# Fitting a helical minibinder to a STAS domain

A protein surface that mixes hydrocarbon with polar groups poses a double problem. A binder has to cover the greasy side chains without stranding the hydroxyls, charges and backbone groups that would otherwise bond to water. The site considered here, on a STAS domain-containing protein from Streptomycetaceae, was such a surface: largely helical, with leucine, isoleucine and valine lying among serines and other polar residues.

The target sequence, possibly one domain of the full protein: MNTTEPLTITVQHSAPGRVVLTLSGPCDFETVDDLRRAADGALARVPAPQCLTLDFTAVDACDSSGLSAMIWIKRCTDTDGVQLHLVGLNQHQRQVMVITGLDGYLADALTGPCQDHGEETAAATAT

The starting minibinder, 89 residues long: SNELREIEEGIEDSIRRIEENFEDEPSKDLLLVVDAYAGFIQFQIYDFEELRKVVKKFKRSLRKNKNKVTKSEFLDFLKELKDKVKKLQ

Predicted starting complex, target first:
């Protein structure tokens, strides 16, 4: 029994050590495994990226399964020492996170794009 | 301990925000908050079996009622959870 609409995930390598997953379509119970799999694939690179960005701009529907996947991905990136960033969340989604306290757990991921510190210059040429 | 105290304070904050932002009638917005909170709080209370039982019971009740919940029902759950956190301290 298939959904009427899939989640489309585009992978972009915008700079050395940076991966962006651009999401389009629903992020719900029926599609969230595709998101988790894409994030796991990005983190499985050797060396792992320094930063993983999830772009929700084209995601109109994000239910609790989608939010749970964000929590799971946050735990994975924390374990791997990878910066996680969530961009393009709409005002409704952000309000849900505030009311539930999830915005506190995801605070670092919700504040701006990946940071370039410039201290890791040697890694830029070693891959 | 400090962990349980932080959990209690978080619950109090969520109670206040729910009271301020929702009417009593079920809505899709309220259900999204309820589902998101239930998932998030299980992460925070993972090590506290007594608290996990309260959340699991609420989640079963929510599924049984076809994912319909009033603000009052959700606040009752949050208050029950808060009381259990207090007793563990």
């Amino acid at each position: 029994m298939n959904t009427t609409e899939p989640l489309t995930i585009t992978v972009q390598h915008s700079a050395p050590g940076r991966v962006v997953l651009t999401l389009s379509g629903p992020c719900d119970f029926e599609t969230v495994d595709d998101l988790r799999r894409a994030a796991d694939g990005a983190l499985a690179r050797v060396p792992a990226p320094q930063c993983l960005t999830l772009d929700f701009t084209a995601v109109d529907a994000c239910d609790s399964s989608g939010l749970s996947a964000m929590i799971w991905i946050k735990r994975c990136t924390d374990t791997d020492g990878v910066q996680l960033h969530l961009v393009g969340l709409n005002q409704h989604q952000r309000q849900v996170m505030v009311i539930t306290g999830l915005d506190g757990y995801l605070a670092d991921a919700l504040t701006g794009p990946c940071q370039d510190h410039g201290e890791e210059t040697a890694a830029a040429t070693a891959t | 301990s400090n962990e349980l105290r932080e959990i209690e304070e978080g619950i109090e904050d969520s109670i206040r925000r729910i009271e301020e932002n929702f009417e009593d009638e079920p809505s899709k917005d309220l259900l999204l908050v309820v589902d998101a909170y239930a998932g998030f709080i299980q992460f925070q209370i993972y090590d506290f079996e007594e608290l996990r039982k309260v959340v699991k019971k609420f989640k079963r009740s929510l599924r049984k009622n076809k994912n319909k919940v009033t603000k009052s029902e959700f606040l009752d759950f949050l208050k029950e959870l808060k009381d259990k956190v207090k007793k563990l301290q």

All structures and binding effects described here were predicted by computation, and none was measured. Each variant was made from, and compared with, the best design so far, called the baseline.

## Glycine in place of Ser14

With glycine in place of Ser14, the design was far less likely to bind, by the model. The serine, in the binder's first helix, had hydrogen-bonded to the backbone of target Ile99, whereas the variant could not be placed reliably on the target. Glycine lacks a hydroxyl and also destabilizes helices, and either could have contributed. Ser14 stayed.

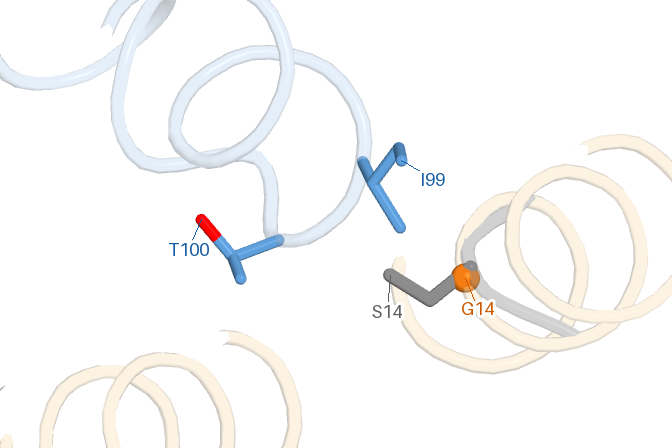
Glycine (orange) in place of Ser14 (gray), overlaid on the earlier design's pose, with target Ile99 and Thr100 (blue). Throughout, dashed lines are the polar contacts of just the one model drawn; the text goes by what most predictions agree on, which may be fewer bonds.

## Methionine in place of Arg17, glutamate in place of Phe40

A variant with methionine in place of Arg17 and glutamate in place of Phe40 scored far below the baseline. Arg17, in the first helix, had rested against target Val98 and Ile99, and Phe40, in the second, against target Ile71, Gly101, Leu102 and Tyr105. No dependable complex emerged, and both mutations were dropped. Burying a carboxylate in a mostly nonpolar patch was a plausible cost, but the two effects could not be separated.

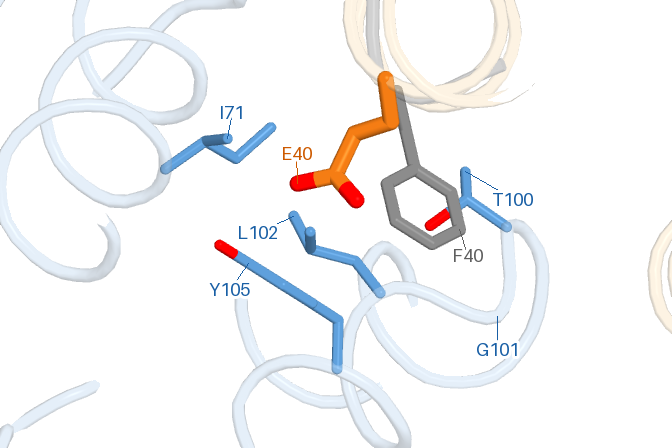
Glutamate in place of Phe40, overlaid on the earlier design's pose, with target Ile71, Gly101, Leu102 and Tyr105.

## Lysine in place of Arg17

Lysine in place of Arg17 was predicted to improve binding. It preserved the positive charge and the packing against target Val98 and Ile99, and added a hydrogen bond to the Val98 backbone. That bond was not necessarily the cause, since shedding arginine's broad guanidinium group may itself have eased the fit. Lys17 entered the baseline.

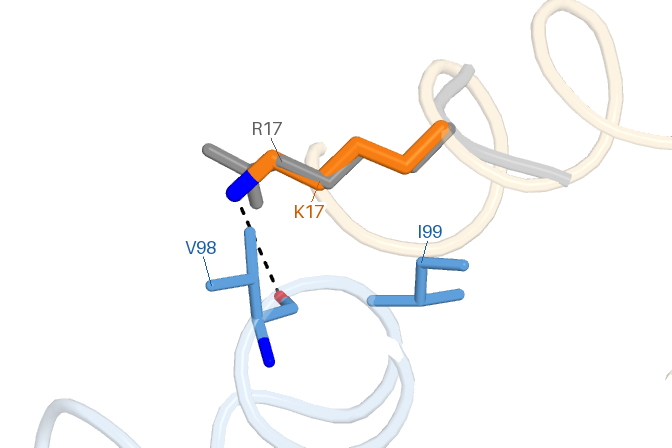
Lysine in place of Arg17, with target Val98 and Ile99.

## Leucine in place of Phe40

Leucine in place of Phe40 was predicted to be severely damaging. The phenyl ring had spanned target Ile71, Gly101, Leu102 and Tyr105, and without it the model found no convincing arrangement of the two proteins. Leucine is also hydrophobic but is smaller and branched, so this particular baseline probably relied on the ring's broad surface. Phe40 was retained.

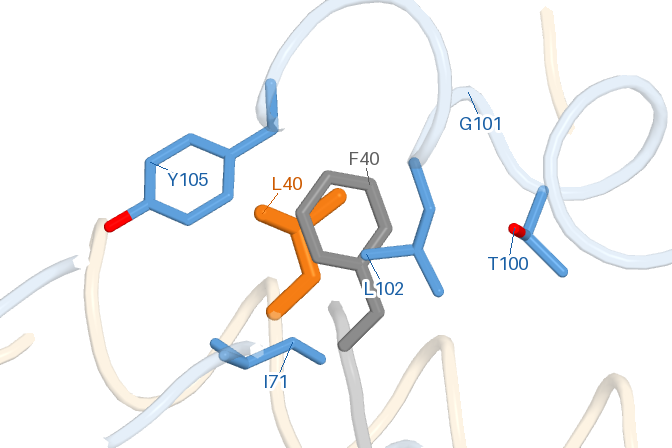
Leucine in place of Phe40, with target Ile71, Gly101, Leu102 and Tyr105.

## Aspartate in place of Asn21

Putting aspartate in place of Asn21 was predicted to impair binding. In this baseline the asparagine, on the first helix, hydrogen-bonded to target Gln95 and lay against Ile99. Aspartate lost the bond and only grazed Ile99, although binder Phe43 gained contact with target Tyr105. A charge on so short a side chain may have sat poorly beside the isoleucine. The mutation was discarded.

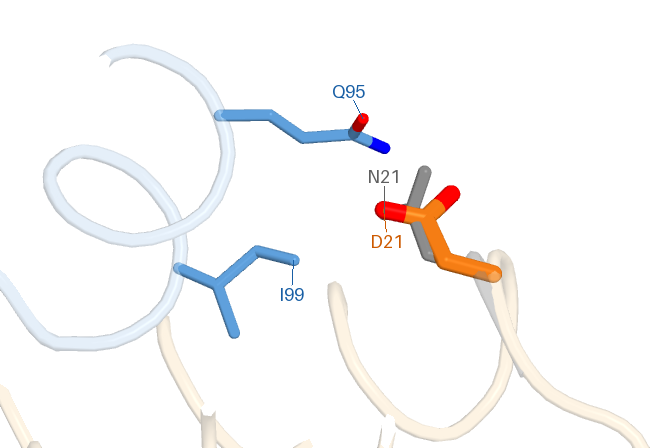
Aspartate in place of Asn21, with target Gln95 and Ile99.

## Glutamine in place of Phe40

The variant with glutamine in place of Phe40 scored far below the baseline. Where the ring had covered target Ile71, Gly101, Leu102 and Tyr105, there was now no trustworthy binding geometry. Even a neutral amide needs hydrogen-bond partners when it leaves water, and this patch presumably offered too few. The baseline was unchanged.

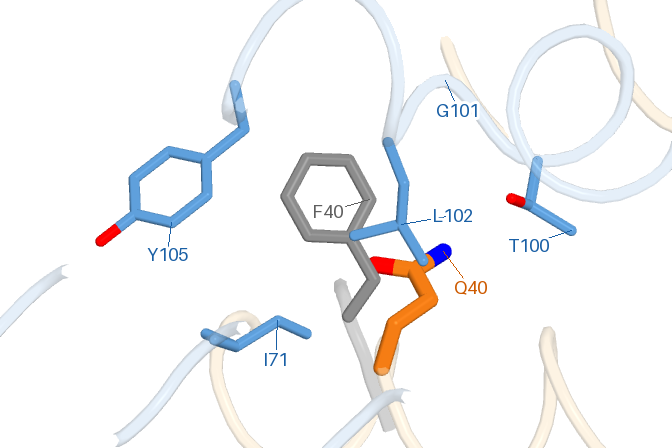
Glutamine in place of Phe40, with target Ile71, Gly101, Leu102 and Tyr105.

## Valine in place of Ala36

Valine in place of Ala36 made the design more likely to bind, by the model. From the second helix, alanine had only just reached target Ser64, Leu67, Val96 and Thr100, while valine packed against them all. Its extra methyl groups probably filled a gap in the interface. Elsewhere, binder Phe43 gained contact with target Tyr105, and binder Asp35 lost contact with target Ser64. Val36 was carried forward.

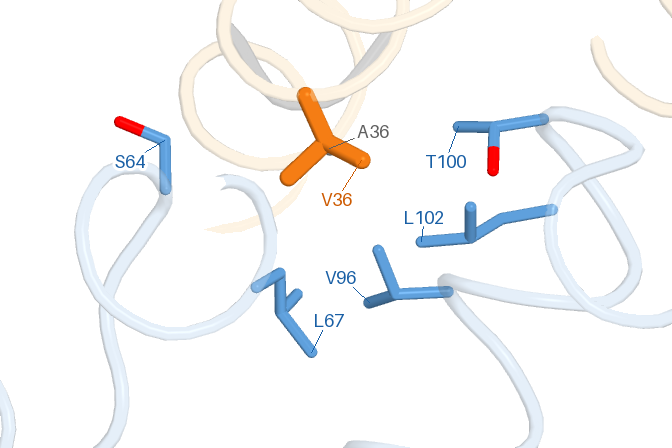
Valine in place of Ala36, with target Ser64, Leu67, Val96 and Thr100.

## Methionine in place of Phe43

Methionine in place of Phe43 was predicted to be tolerated, scoring about level with the baseline. This second-helix phenylalanine had touched target Ile71, Arg75 and Tyr105, of which methionine kept only Ile71. The contacts did not explain why that loss cost so little. With no gain, Phe43 stayed.

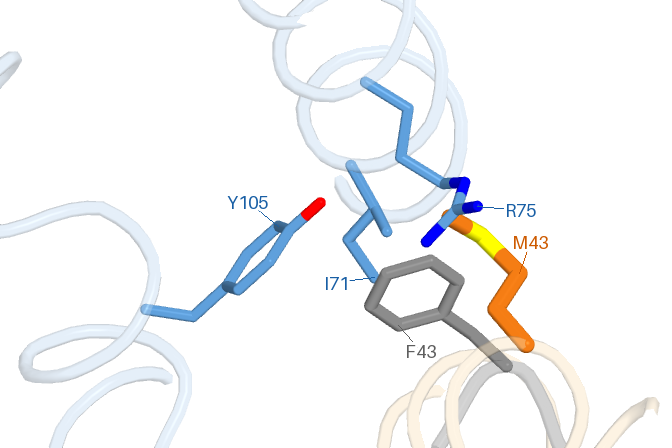
Methionine in place of Phe43, with target Ile71, Arg75 and Tyr105.

## Threonine in place of Tyr37

Threonine in place of Tyr37 was predicted to be advantageous. The tyrosine, on the second helix, had leaned on target Thr100, which the threonine merely brushed. Added contact therefore could not account for the result, though removing a bulky ring may have let the neighboring residues settle more comfortably. Thr37 joined the baseline.

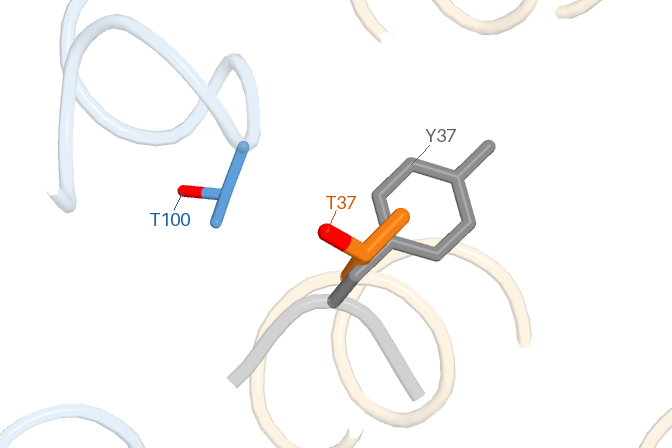
Threonine in place of Tyr37, with target Thr100.

## Methionine in place of Phe43, with Thr37 present

On the new baseline, methionine in place of Phe43 was predicted to impair binding. Both side chains reached target Ile71, Arg75 and Tyr105 this time, so lost partners were not the explanation. A rigid ring may have served better than a flexible chain once binder Tyr37 was gone. The same mutation had thus fared differently in two closely related designs, and Phe43 was again kept.

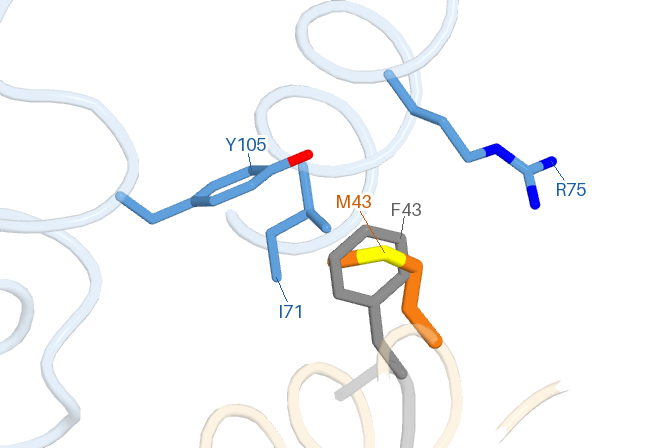
Methionine in place of Phe43, with target Ile71, Arg75 and Tyr105.

## Aspartate in place of Gly39, leucine in place of Phe40

Together, aspartate in place of Gly39 and leucine in place of Phe40 scored above the baseline. Glycine had made no consistent contact from the second helix, whereas aspartate lay against target Ser68 and hydrogen-bonded to it. Leucine kept target Ile71, Gly101 and Tyr105 but gave up Leu102. In addition, binder Asp35 gained a hydrogen bond to target Ser64, and binder Thr37 closed onto target Thr100.

Carboxylates are good partners for serine hydroxyls, and replacing glycine tends to steady a helix. Leucine alone had been predicted to be very damaging, but in a baseline that also lacked Val36 and Thr37, so the reversal could not be assigned to Asp39 alone. A better-supported helix may simply have needed the ring less. Both mutations were carried forward.

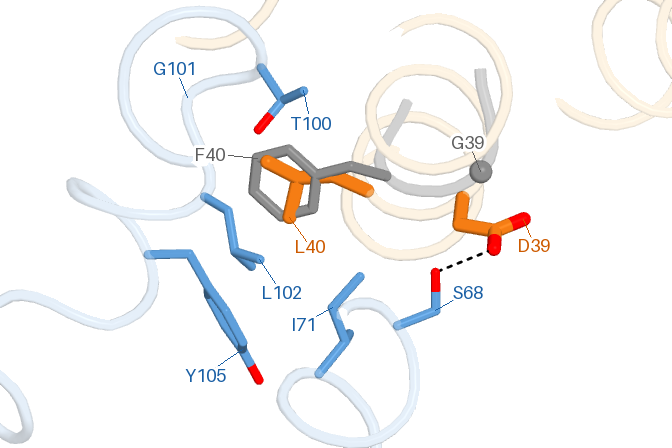
Aspartate in place of Gly39 and leucine in place of Phe40, with target Ser68, Ile71, Gly101, Leu102 and Tyr105.

## Leucine in place of Lys17

Leucine in place of Lys17 left predicted binding about the same. It still lay against target Val98 and Ile99 but could not form the hydrogen bond to the Val98 backbone. This suggested that lysine's hydrocarbon stem did much of the useful work, or that leucine's packing made up for the bond. Lys17 remained.

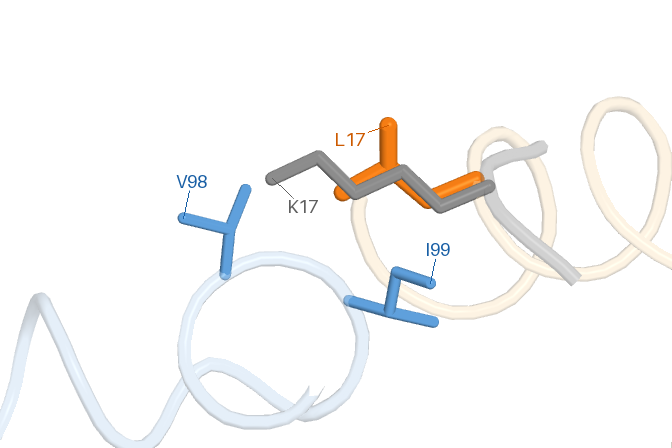
Leucine in place of Lys17, with target Val98 and Ile99.

## Histidine in place of Asp35

With histidine in place of Asp35, the design was about as likely to bind, by the model. This second-helix position stayed in contact with target Ser64 but lost its hydrogen bond. Such a bond may be worth little overall when water can satisfy the same groups. The baseline kept Asp35.

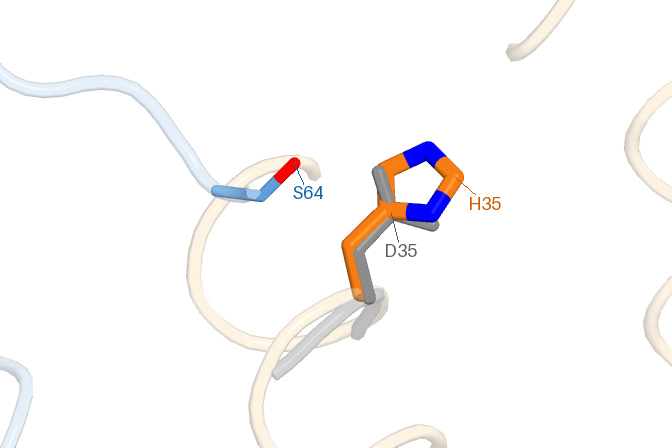
Histidine in place of Asp35, with target Ser64.

## Glutamate in place of Asn21

Glutamate in place of Asn21 scored roughly level with the baseline. Both residues rested on target Ile99, and by now the asparagine had no bond to target Gln95 to lose. That difference, or a longer chain able to carry its charge toward water, might explain why glutamate was tolerated where aspartate had not been. Asn21 was retained.

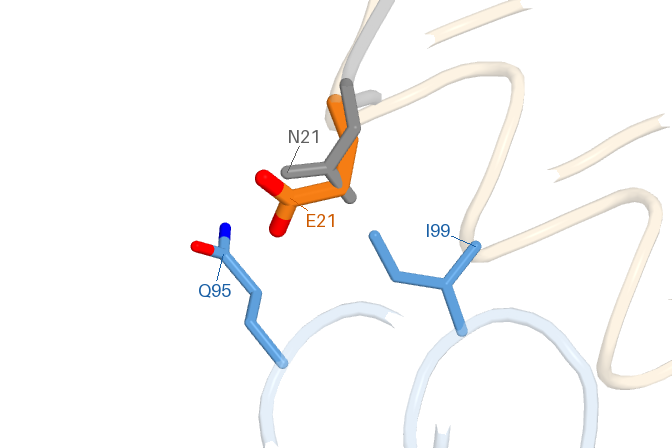
Glutamate in place of Asn21, with target Gln95 and Ile99.

## Alanine in place of Val36

Restoring alanine in place of Val36 made binding less likely, by the model. Valine had been touching target Ser64, Leu67, Thr100 and Leu102, while alanine reached only Thr100. The reversal supported the inference that this position filled a space on the target, and Val36 stayed.

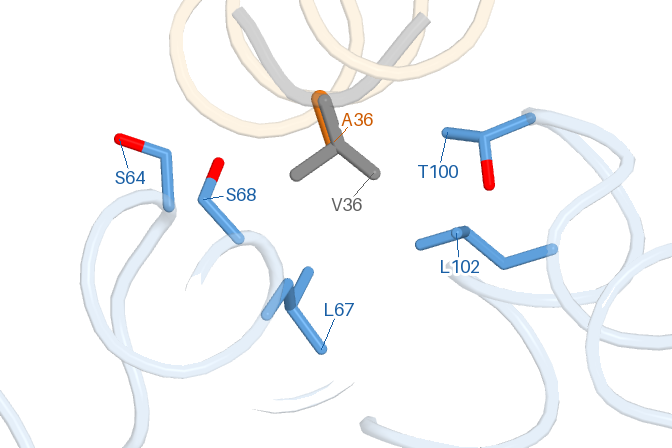
Alanine in place of Val36, with target Ser64, Leu67, Thr100 and Leu102.

## Leucine in place of Phe22

Leucine in place of Phe22 was predicted to be tolerated, with no clear gain or loss. From the loop after the binder's first helix, the ring had reached target Ile99, whereas leucine made no lasting contact. Other binder residues also covered Ile99, which perhaps made the ring dispensable. The mutation was not adopted.

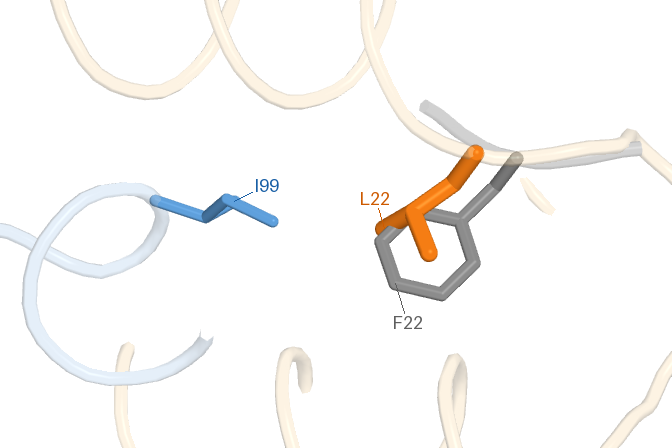
Leucine in place of Phe22, with target Ile99.

## Glutamine in place of Val33

Glutamine in place of Val33 was predicted to impair binding greatly. The valine, on the second helix, had sat against target Ile99 and Thr100, and glutamine held only Ile99. A long polar side chain probably fitted badly where a compact nonpolar one had been sheltered from water. Val33 was kept.

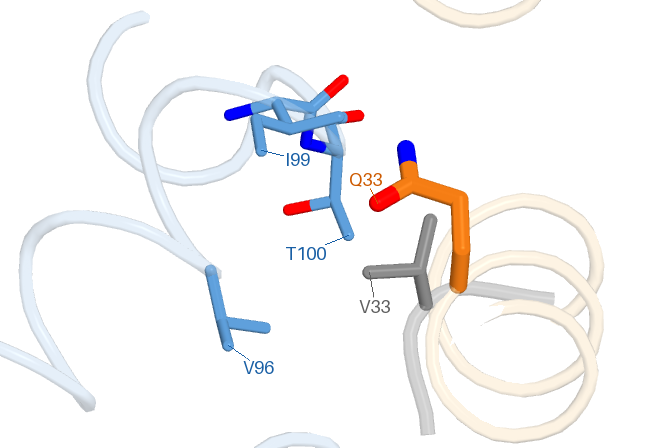
Glutamine in place of Val33, with target Val96, Ile99 and Thr100.

## Alanine in place of Thr37

Alanine in place of Thr37 scored about the same as the baseline. It maintained contact with target Thr100, while binder Val33 gained contact with target Val96. Threonine's earlier advantage over tyrosine therefore seemed to owe more to its small size than to its hydroxyl. Thr37 remained.

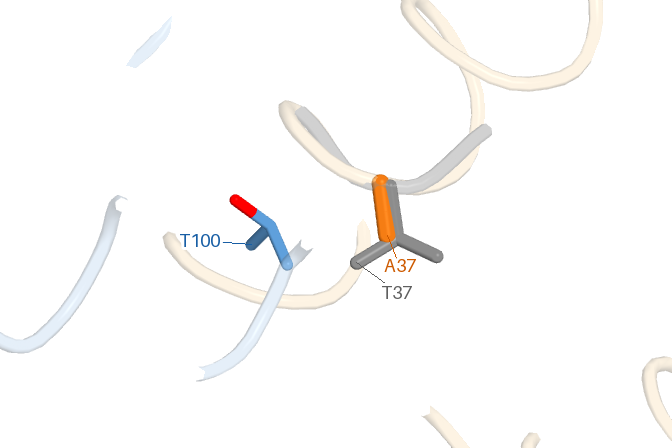
Alanine in place of Thr37, with target Thr100.

## The resulting design

The best design overall carried lysine in place of Arg17, valine in place of Ala36, threonine in place of Tyr37, aspartate in place of Gly39 and leucine in place of Phe40. It scored far above the starting design, and its interface was modelled with confidence.

Its sequence: SNELREIEEGIEDSIRKIEENFEDEPSKDLLLVVDVTADLIQFQIYDFEELRKVVKKFKRSLRKNKNKVTKSEFLDFLKELKDKVKKLQ

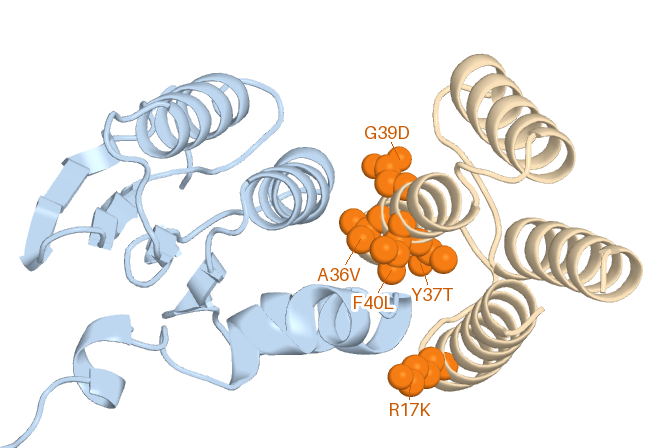
The whole final complex, with the target in pale blue, the binder in pale orange and the side chains that differ from the start as orange spheres.

## What this target wanted from a binder

The predictions favored a nonpolar face on the binder's second helix. Val33 met target Ile99 and Thr100, Val36 filled the space by target Leu67 and Leu102, and Leu40 and Phe43 covered target Ile71 and Tyr105. Position 40 called for a hydrophobic residue, with leucine succeeding only in a design that also had Val36, Thr37 and Asp39. A small side chain was preferred at 37. Binder Leu32 and Asp29 extended the interface toward target Asp63 and His92, but neither was varied.

Around that face, the favored design paired binder Asp39 with target Ser68 and binder Asp35 with target Ser64, although the first pairing was never tested alone and the second bond appeared dispensable. The model accepted lysine or leucine at binder position 17, asparagine or glutamate at 21, and phenylalanine or leucine at 22.

The predictions argued most strongly against glutamine at 33 or 40 and glycine at 14, and glutamate at 40 was suspect as well. They also disfavored aspartate at 21, alanine at 36 and, once Thr37 was present, methionine at 43.